Target: N-acetyltransferase

Target sequence: MDTRTARLSLHPVDELEARRIRDRAPDTDDTWADDYPFDGDLAAIGGFLRATEQNGDQRPFGYYQIRRQSDGLAVGGIGFKGRPDGDVVEVGYGLAPSARGQGYATEALMTVMQIAAAHGVTTIRADTDLDNVASQRTLEKAGFAQVGADSELYYFEARIAR

Starting minibinder sequence: MTREEIERRIREIIEEVREEFLERYGLEVDNPKVRFVSDKTAILYMFFRLRNGKSAWEAKHEFRRELLRRLRKALPGVKFKILSFQ

Backbone model:
């Protein structure tokens, strides 16, 4: 069941779709931008597939393919790094290079925060590389605050009003 | 080093840290996947679970930091990204 935003459709992939993404093997019903999937999507899909193998279907806390409504193309992914632990969940996202700089990541992130809230989540965590300024700004625009750092990552949290 | 030798070294280091964290923290690490994006870049996928059922969030980040430290020391020409899941 897809969740629509102003400009995007967030499609929760199933295991068969995830395998096609992992293998870069779209079928006739798949419509992907030329630069999708990129390495970040392959990493997220790998994690989703392993979680599914170990713990069963992760949806609605799985990987969502980000589809642009204007042309129907898959341009990235956003998803959860496992089911909620109590009322806390982790999120990660990425866009193919051709889709960056349009505010899509912020739009998608705010939407999955709403999905998580509908399932009892009150705290969403994310991390990003120290040198990834674009991701840091996206997280801040979506309402995350930096809550820590180590030698590799900044840690961010968002509290969901419910 | 060949890609095969690099992967072997990666897996040796993963197992060393895995054993230490299992013993010290009760942190279980699923058989990690290693994917090379290029000859110089590897992505590691890991699932974490504490035996006591509590959140693995803190322990998995400690694991990630220690693993990266050892990997970078042993394989300085390779970039690593670790994706952690529960």
């Amino acid at each position: 069941m897809d969740t629509r935003t102003a400009r995007l459709s967030l499609h929760p992939v199933d295991e068969l779709e995830a395998r096609r993404i992992r293998d870069r093997a779209p079928d006739t019903d798949d419509t992907w931008a030329d630069d999708y999937p990129f390495d970040g999507d392959l990493a997220a899909i790998g994690g989703f597939l392993r979680a599914t193998e170990q713990n069963g279907d992760q949806r609605p806390f799985g990987y969502y393919q980000i589809r642009r409504q204007s042309d129907g193309l898959a341009v990235g992914g956003i998803g959860f790094k496992g089911r909620p632990d109590g009322d806390v969940v982790e999120v990660g996202y990425g866009l193919a290079p051709s889709a960056r700089g349009q505010g899509y990541a912020t739009e998608a992130l705010m939407t999955v925060m709403q999905i998580a809230a509908a399932h009892g989540v009150t705290t969403i965590r994310a991390d990003t590389d120290l040198d990834n300024v674009a991701s840091q700004r996206t997280l801040e625009k979506a309402g995350f605050a930096q809550v820590g750092a180590d030698s590799e990552l900044y840690y961010f949290e968002a509290r969901i009003a419910r | 080093m060949t890609r095969e030798e690099i992967e072997r070294r990666i897996r040796e280091i993963i197992e060393e840290v895995r054993e230490e964290f299992l013993e010290r923290y009760g942190l279980e690490v699923d058989n990690p996947k290693v994917r090379f994006v290029s000859d110089k870049t590897a992505i590691l996928y890991m699932f974490f679970r504490l035996r006591n059922g509590k959140s693995a969030w803190e322990a998995k980040h400690e694991f990630r930091r220690e693993l990266l430290r050892r990997l970078r020391k042993a394989l300085p020409g390779v970039k690593f990204k670790i994706l952690s899941f529960q």

The structures and binding effects described here are model predictions, so experiments might show something different.

## Candidate 1: R72→Y

If R72→Y is made, the binder is predicted to bind the target about equally well. In the binder's second helix, R72 forms a salt bridge with target E152, whereas tyrosine only grazes that residue. This ion pair therefore seems dispensable. The starting sequence remains the working design.

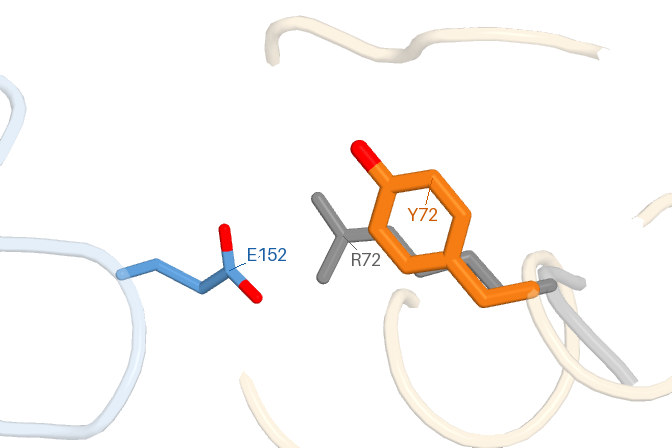
R72→Y beside target E152, with the old side chain in gray, the new one in orange and the target in blue. Only one of the repeated predictions is pictured each time, with dashes for its possible hydrogen bonds; a bond that most other predictions lack is treated as absent in the text.

## Candidate 2: R64→K

As I read the prediction, R64→K is a loss for binding. From the second helix, arginine pairs with target D150, rests against L153 and hydrogen-bonds to Y155. The lysine variant cannot be placed reliably on the target. Since the charge is conserved, arginine's reach and broad guanidinium group may be what matters. R64 stays.

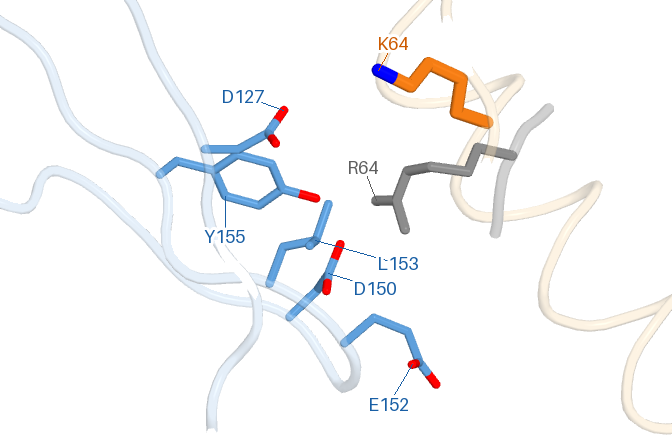
R64→K with target D127, D150, E152, L153 and Y155.

## Candidate 3: K81→R

The binder's K81→R variant is expected to bind about as well as the working design. Lysine on the fourth strand makes a salt bridge to target D129, while arginine finds no lasting partner. That particular bridge appears unnecessary, and the mutation is not adopted.

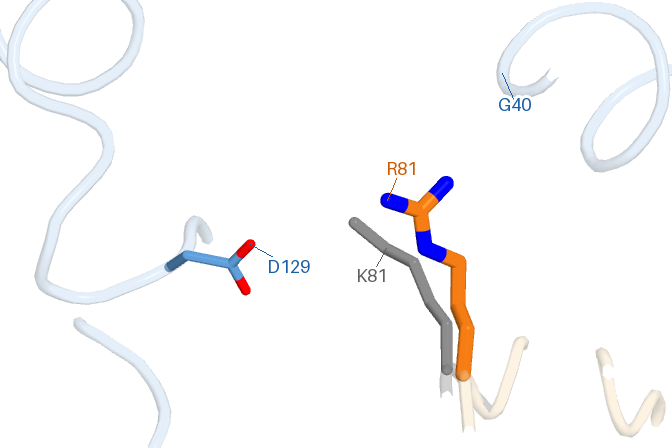
Binder K81→R with target G40 and D129.

## Candidate 4: K81→N

Introducing K81→N in the binder is predicted to lower binding. Asparagine cannot reproduce the salt bridge to target D129, and the placement of the complex becomes uncertain. Because arginine is tolerated without that bridge, a long, positive side chain may count for more than any specific pairing. Lysine is kept.

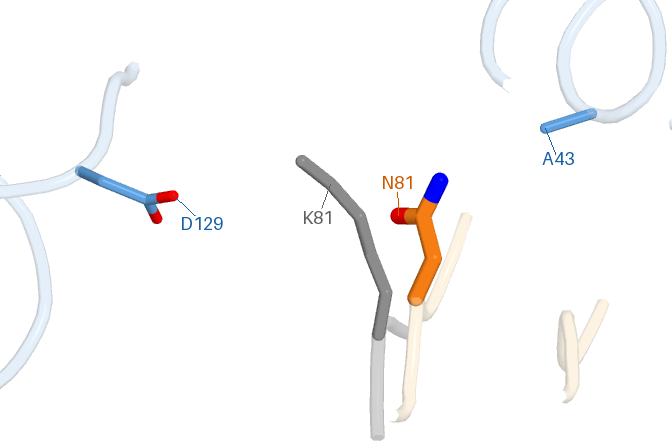
Binder K81→N with target A43 and D129.

## Candidate 5: R51→E

Versus the working design, the R51→E variant is predicted to be the stronger binder. This loop arginine has no persistent target contact, but with glutamate the backbone hydrogen-bonds to target N55. The binder also shifts, bringing its N52 and G53 backbones into hydrogen bonds with target R83 and its K54 against target D85. In exchange, binder Y45 leaves target A43, and binder F85 leaves target G47 and K81.

Reversing the charge may help the loop approach the positive target R83. R51→E enters the working design.

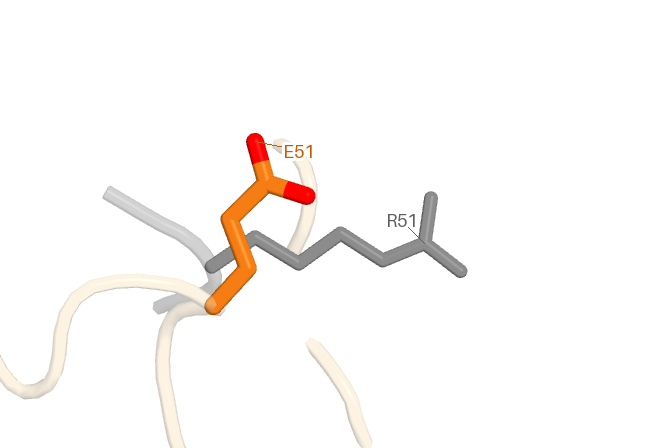
R51→E, with the old binder superimposed on the new pose and no target residue near enough to draw.

## Candidate 6: L68→I

With L68→I, the binder is expected to bind the target less well. Leucine in the second helix lies against target E152, and isoleucine hardly reaches it. Moving the branch closer to the backbone probably spoils that fit and may suit the helix less. Leucine remains.

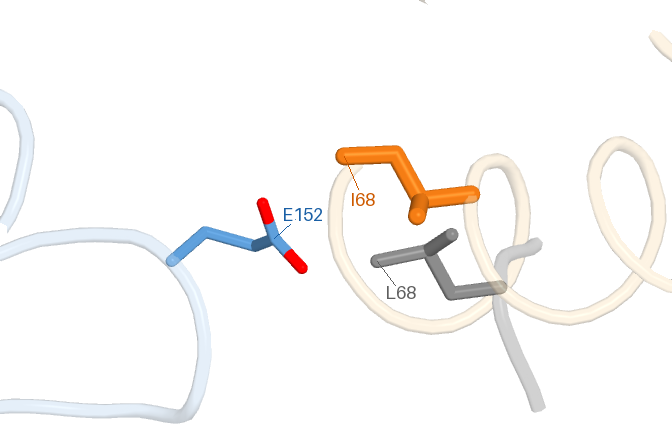
L68→I beside target E152.

## Candidate 7: E51→N

I read E51→N as a predicted loss for binding. The loop's backbone hydrogen bond to target N55 fades to a marginal contact. Binder F47 also leaves target R50, although binder D30 gains a salt bridge to it. Glutamate now outperforms both a positive and a neutral residue, suggesting that its negative charge helps position the loop. E51 is retained.

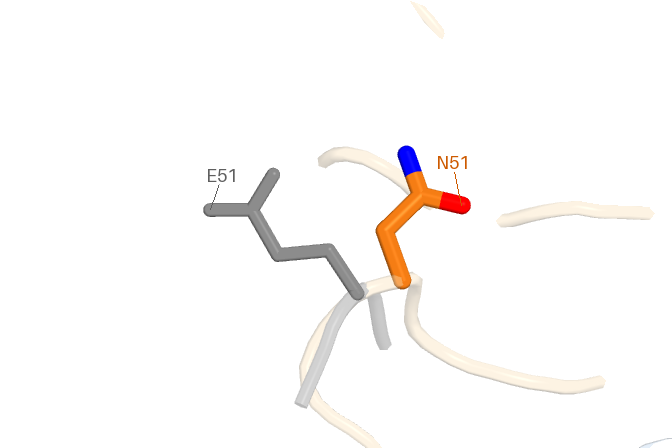
E51→N, with no target residue near enough to draw.

## Candidate 8: F85→W

The F85→W variant is predicted to bind more avidly than the working design. Near the binder's C-terminus, phenylalanine touches target A43. With tryptophan the binder repositions, and the ring settles among target G40, A44, Y63, G77, I78, G79, G92 and Y93, with a hydrogen bond to D41. This glycine-rich pocket plausibly has room for a large indole and a partner for its NH.

Elsewhere, binder D30 meets target G47 and R50, while binder R64 loses its hydrogen bond to target Y155. F85→W is carried forward.

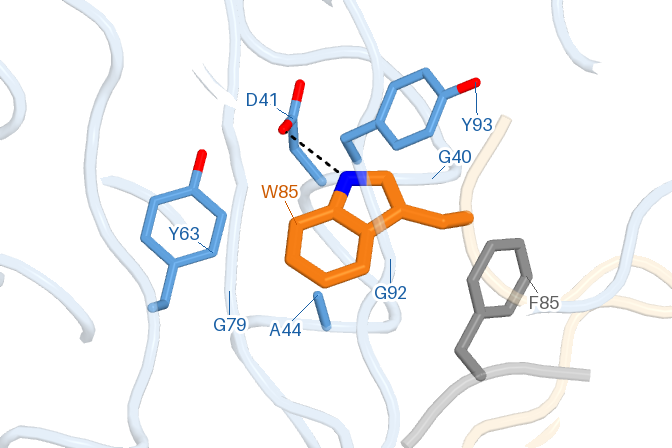
F85→W with target G40, D41, A44, Y63, G79, G92 and Y93, the old binder superimposed on the new pose.

## Candidate 9: R49→F

Introducing R49→F is expected to raise binding. On the third strand, arginine touches target R50 and A51 and hydrogen-bonds to Q54, but its charge sits close to that of R50. Phenylalanine covers target G47, R50 and A51, probably providing a nonpolar fit to this helix without the repulsion. Binder E28 picks up a hydrogen bond to target Q54. R49→F joins the working design.

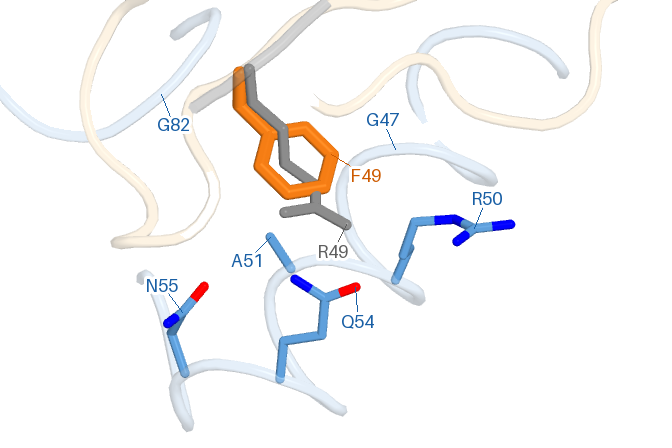
R49→F with target G47, R50, A51, Q54, N55 and G82.

## Candidate 10: W57→L

Against the working design, W57→L is modelled as the weaker binder. Tryptophan in the second helix spreads across target strand residues E90, R125, A126, D127 and Y155. Leucine reaches only target V88 and seems too small to cover that surface. New hydrogen bonds from binder S55 to the target backbone at K81, G82 and R83 do not compensate, so W57 stays.

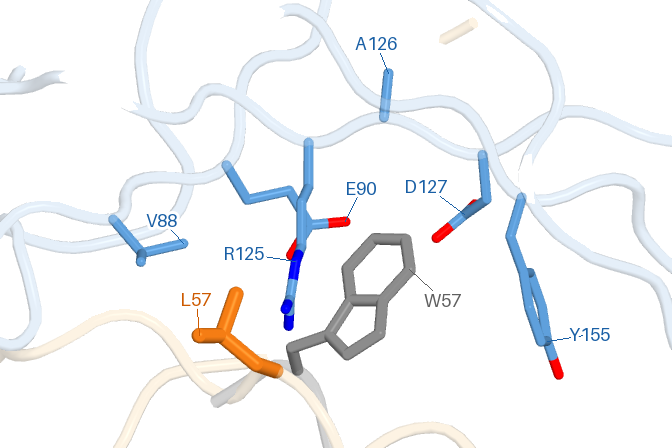
W57→L with target V88, E90, R125, A126, D127 and Y155.

## Candidate 11: G53→F

If G53→F is made, predicted binding is far worse. The loop glycine uses its backbone to hydrogen-bond with target N55 and the backbone of target R83. Phenylalanine loses these bonds and merely brushes target D85. The disturbance spreads, with binder F49 leaving target R50 and binder D30 leaving target G46 and G47. The loop probably needs glycine's small size or flexibility, and G53 is kept.

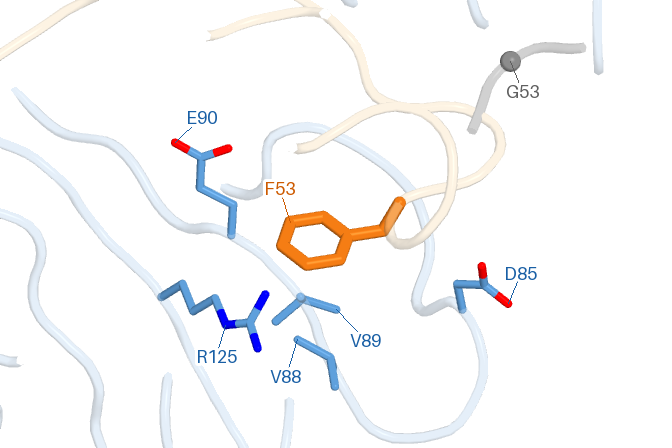
G53→F with target D85, V88, V89, E90 and R125, the old binder superimposed on the new pose.

## Candidate 12: N52→R

Going by the prediction, N52→R is a loss for binding. The loop keeps its backbone hydrogen bond to target R83, but neighboring binder E51 loses its bond to target N55, and binder F49 slips off target A51. An added positive charge near target R83 may unsettle the loop, in keeping with the results at position 51. Asparagine remains.

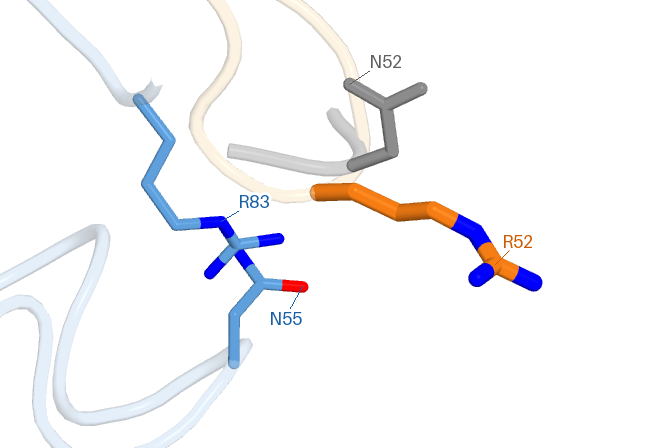
N52→R with target N55 and R83.

## Candidate 13: R65→K

The R65→K variant is expected to bind about as well as the working design. Arginine in the second helix forms a salt bridge with target D150 and a hydrogen bond with Y155, while lysine simply leans on D150. Binder R64 also loses its bridge to that aspartate, so these polar links seem to add little in this pose. The mutation is set aside.

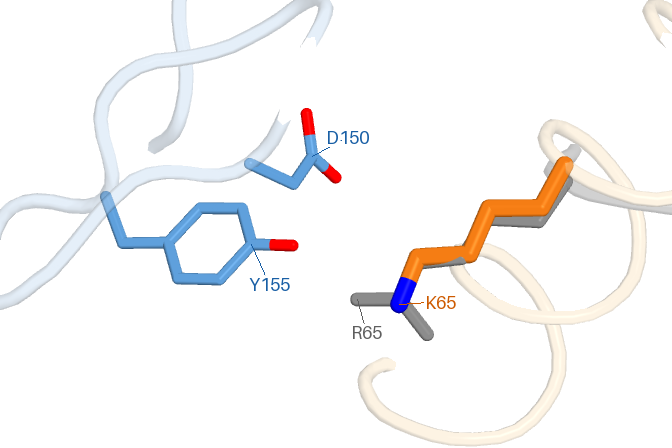
R65→K with target D150 and Y155.

## Candidate 14: F47→W

Introducing F47→W is predicted to leave binding essentially intact. From the third strand, either ring contacts target A43, A44, G47 and K81. Binder P32 gains contact with target A43, while binder D30 loses target G46 and G47. The larger ring finds no new partners, which may be why it brings no benefit. F47 stays.

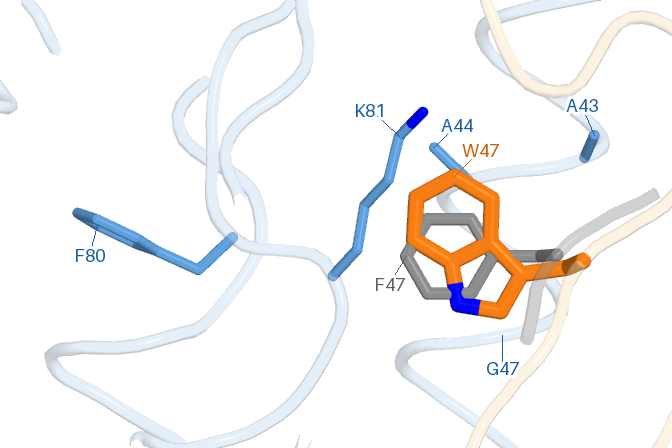
F47→W with target A43, A44, G47, F80 and K81.

## Candidate 15: W85→F

Versus the working design, the W85→F reversion is the weaker binder in the prediction. Phenylalanine stays in the pocket, and its backbone gains a hydrogen bond to target K81. However, it loses contact with target G40 and G79 and the hydrogen bond to D41. This supports a role for the indole's size and NH without separating them. Tryptophan is retained.

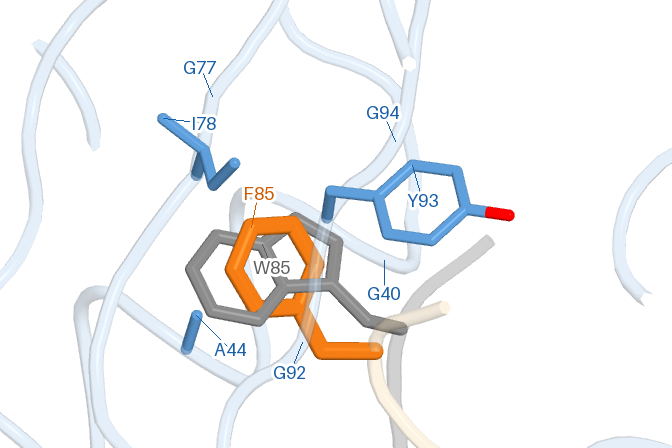
W85→F with target G40, A44, G77, I78, G92, Y93 and G94.

## Candidate 16: G53→H

With G53→H, the binder is expected to bind worse. Histidine gives up the loop's backbone hydrogen bonds to target N55 and R83 for a glancing contact with D85, and binder D30 and F49 again lose contacts on the target helix. Polar and nonpolar rings both do harm, which points to limited space or backbone geometry. Glycine stays.

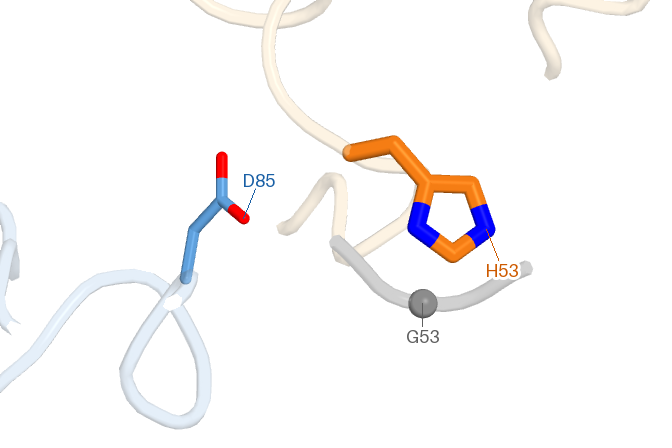
G53→H beside target D85, the old binder superimposed on the new pose.

## Candidate 17: D30→A

The way I see it, D30→A is a predicted gain for binding. On the first strand, aspartate lies against target G46, G47 and R50, hydrogen-bonding to the G47 backbone and forming a salt bridge with R50. Alanine only rests against R50. Meanwhile, binder H61 trades packing for a hydrogen bond at target D127, and binder R64 loses its bridge to target D150.

The contacts do not readily explain the gain, though alanine may avoid the cost of partly burying a charge. D30→A is adopted.

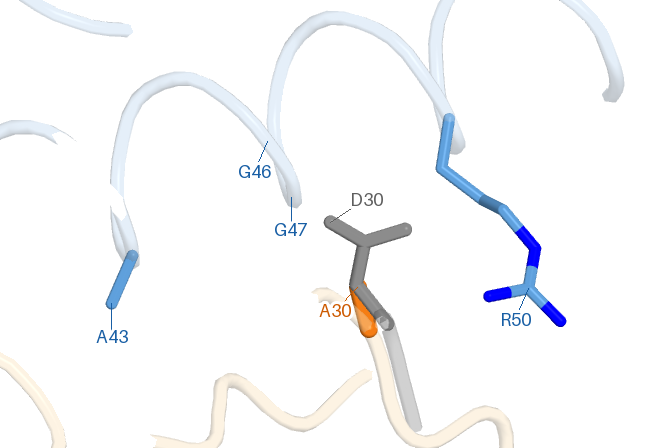
D30→A with target A43, G46, G47 and R50.

## The resulting design

The best design combines D30→A + R49→F + R51→E + F85→W. It is predicted to bind far better than the starting sequence, and its interface is modelled with confidence.

Final sequence: MTREEIERRIREIIEEVREEFLERYGLEVANPKVRFVSDKTAILYMFFFLENGKSAWEAKHEFRRELLRRLRKALPGVKFKILSWQ

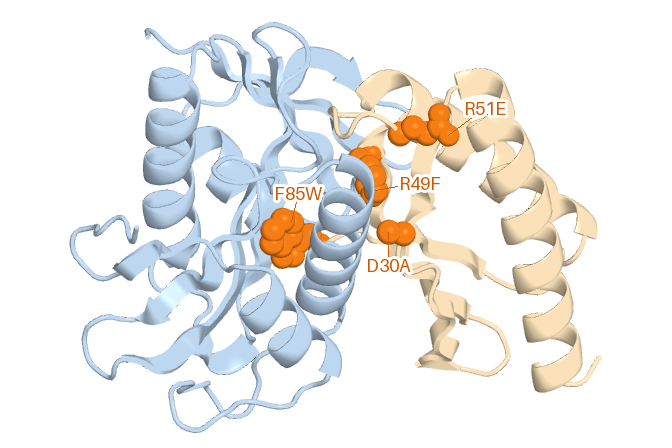
The whole final complex, with the target in pale blue, the binder in pale orange and side chains that differ from the start as orange spheres.

## What this target wants

The predictions favor aromatic side chains matched to the available surface. Binder W85 fills the glycine-rich pocket beside target D41, and binder W57 covers the target strands around E90, R125 and Y155. Against the target helix spanning A43 to A51, they favor phenylalanine at binder position 49 and alanine at 30 over the original charged residues, while 47 accepts phenylalanine or tryptophan.

In the binder loop that meets target N55 and R83, the preferred residues are an acidic E51, a neutral N52 and above all a small G53, each bonding through its backbone. Near target E152 and L153, the binder does best keeping R64 and L68, although R64 is tested only in the starting pose. In that same pose, binder position 81 favors a long, positive side chain. The salt bridges from binder R65 and R72 appear replaceable.

The changes to avoid in the binder are bulk at 53, positive charge at 49, 51 or 52, smaller side chains at 57 or 85, lysine at 64, isoleucine at 68 and asparagine at 81.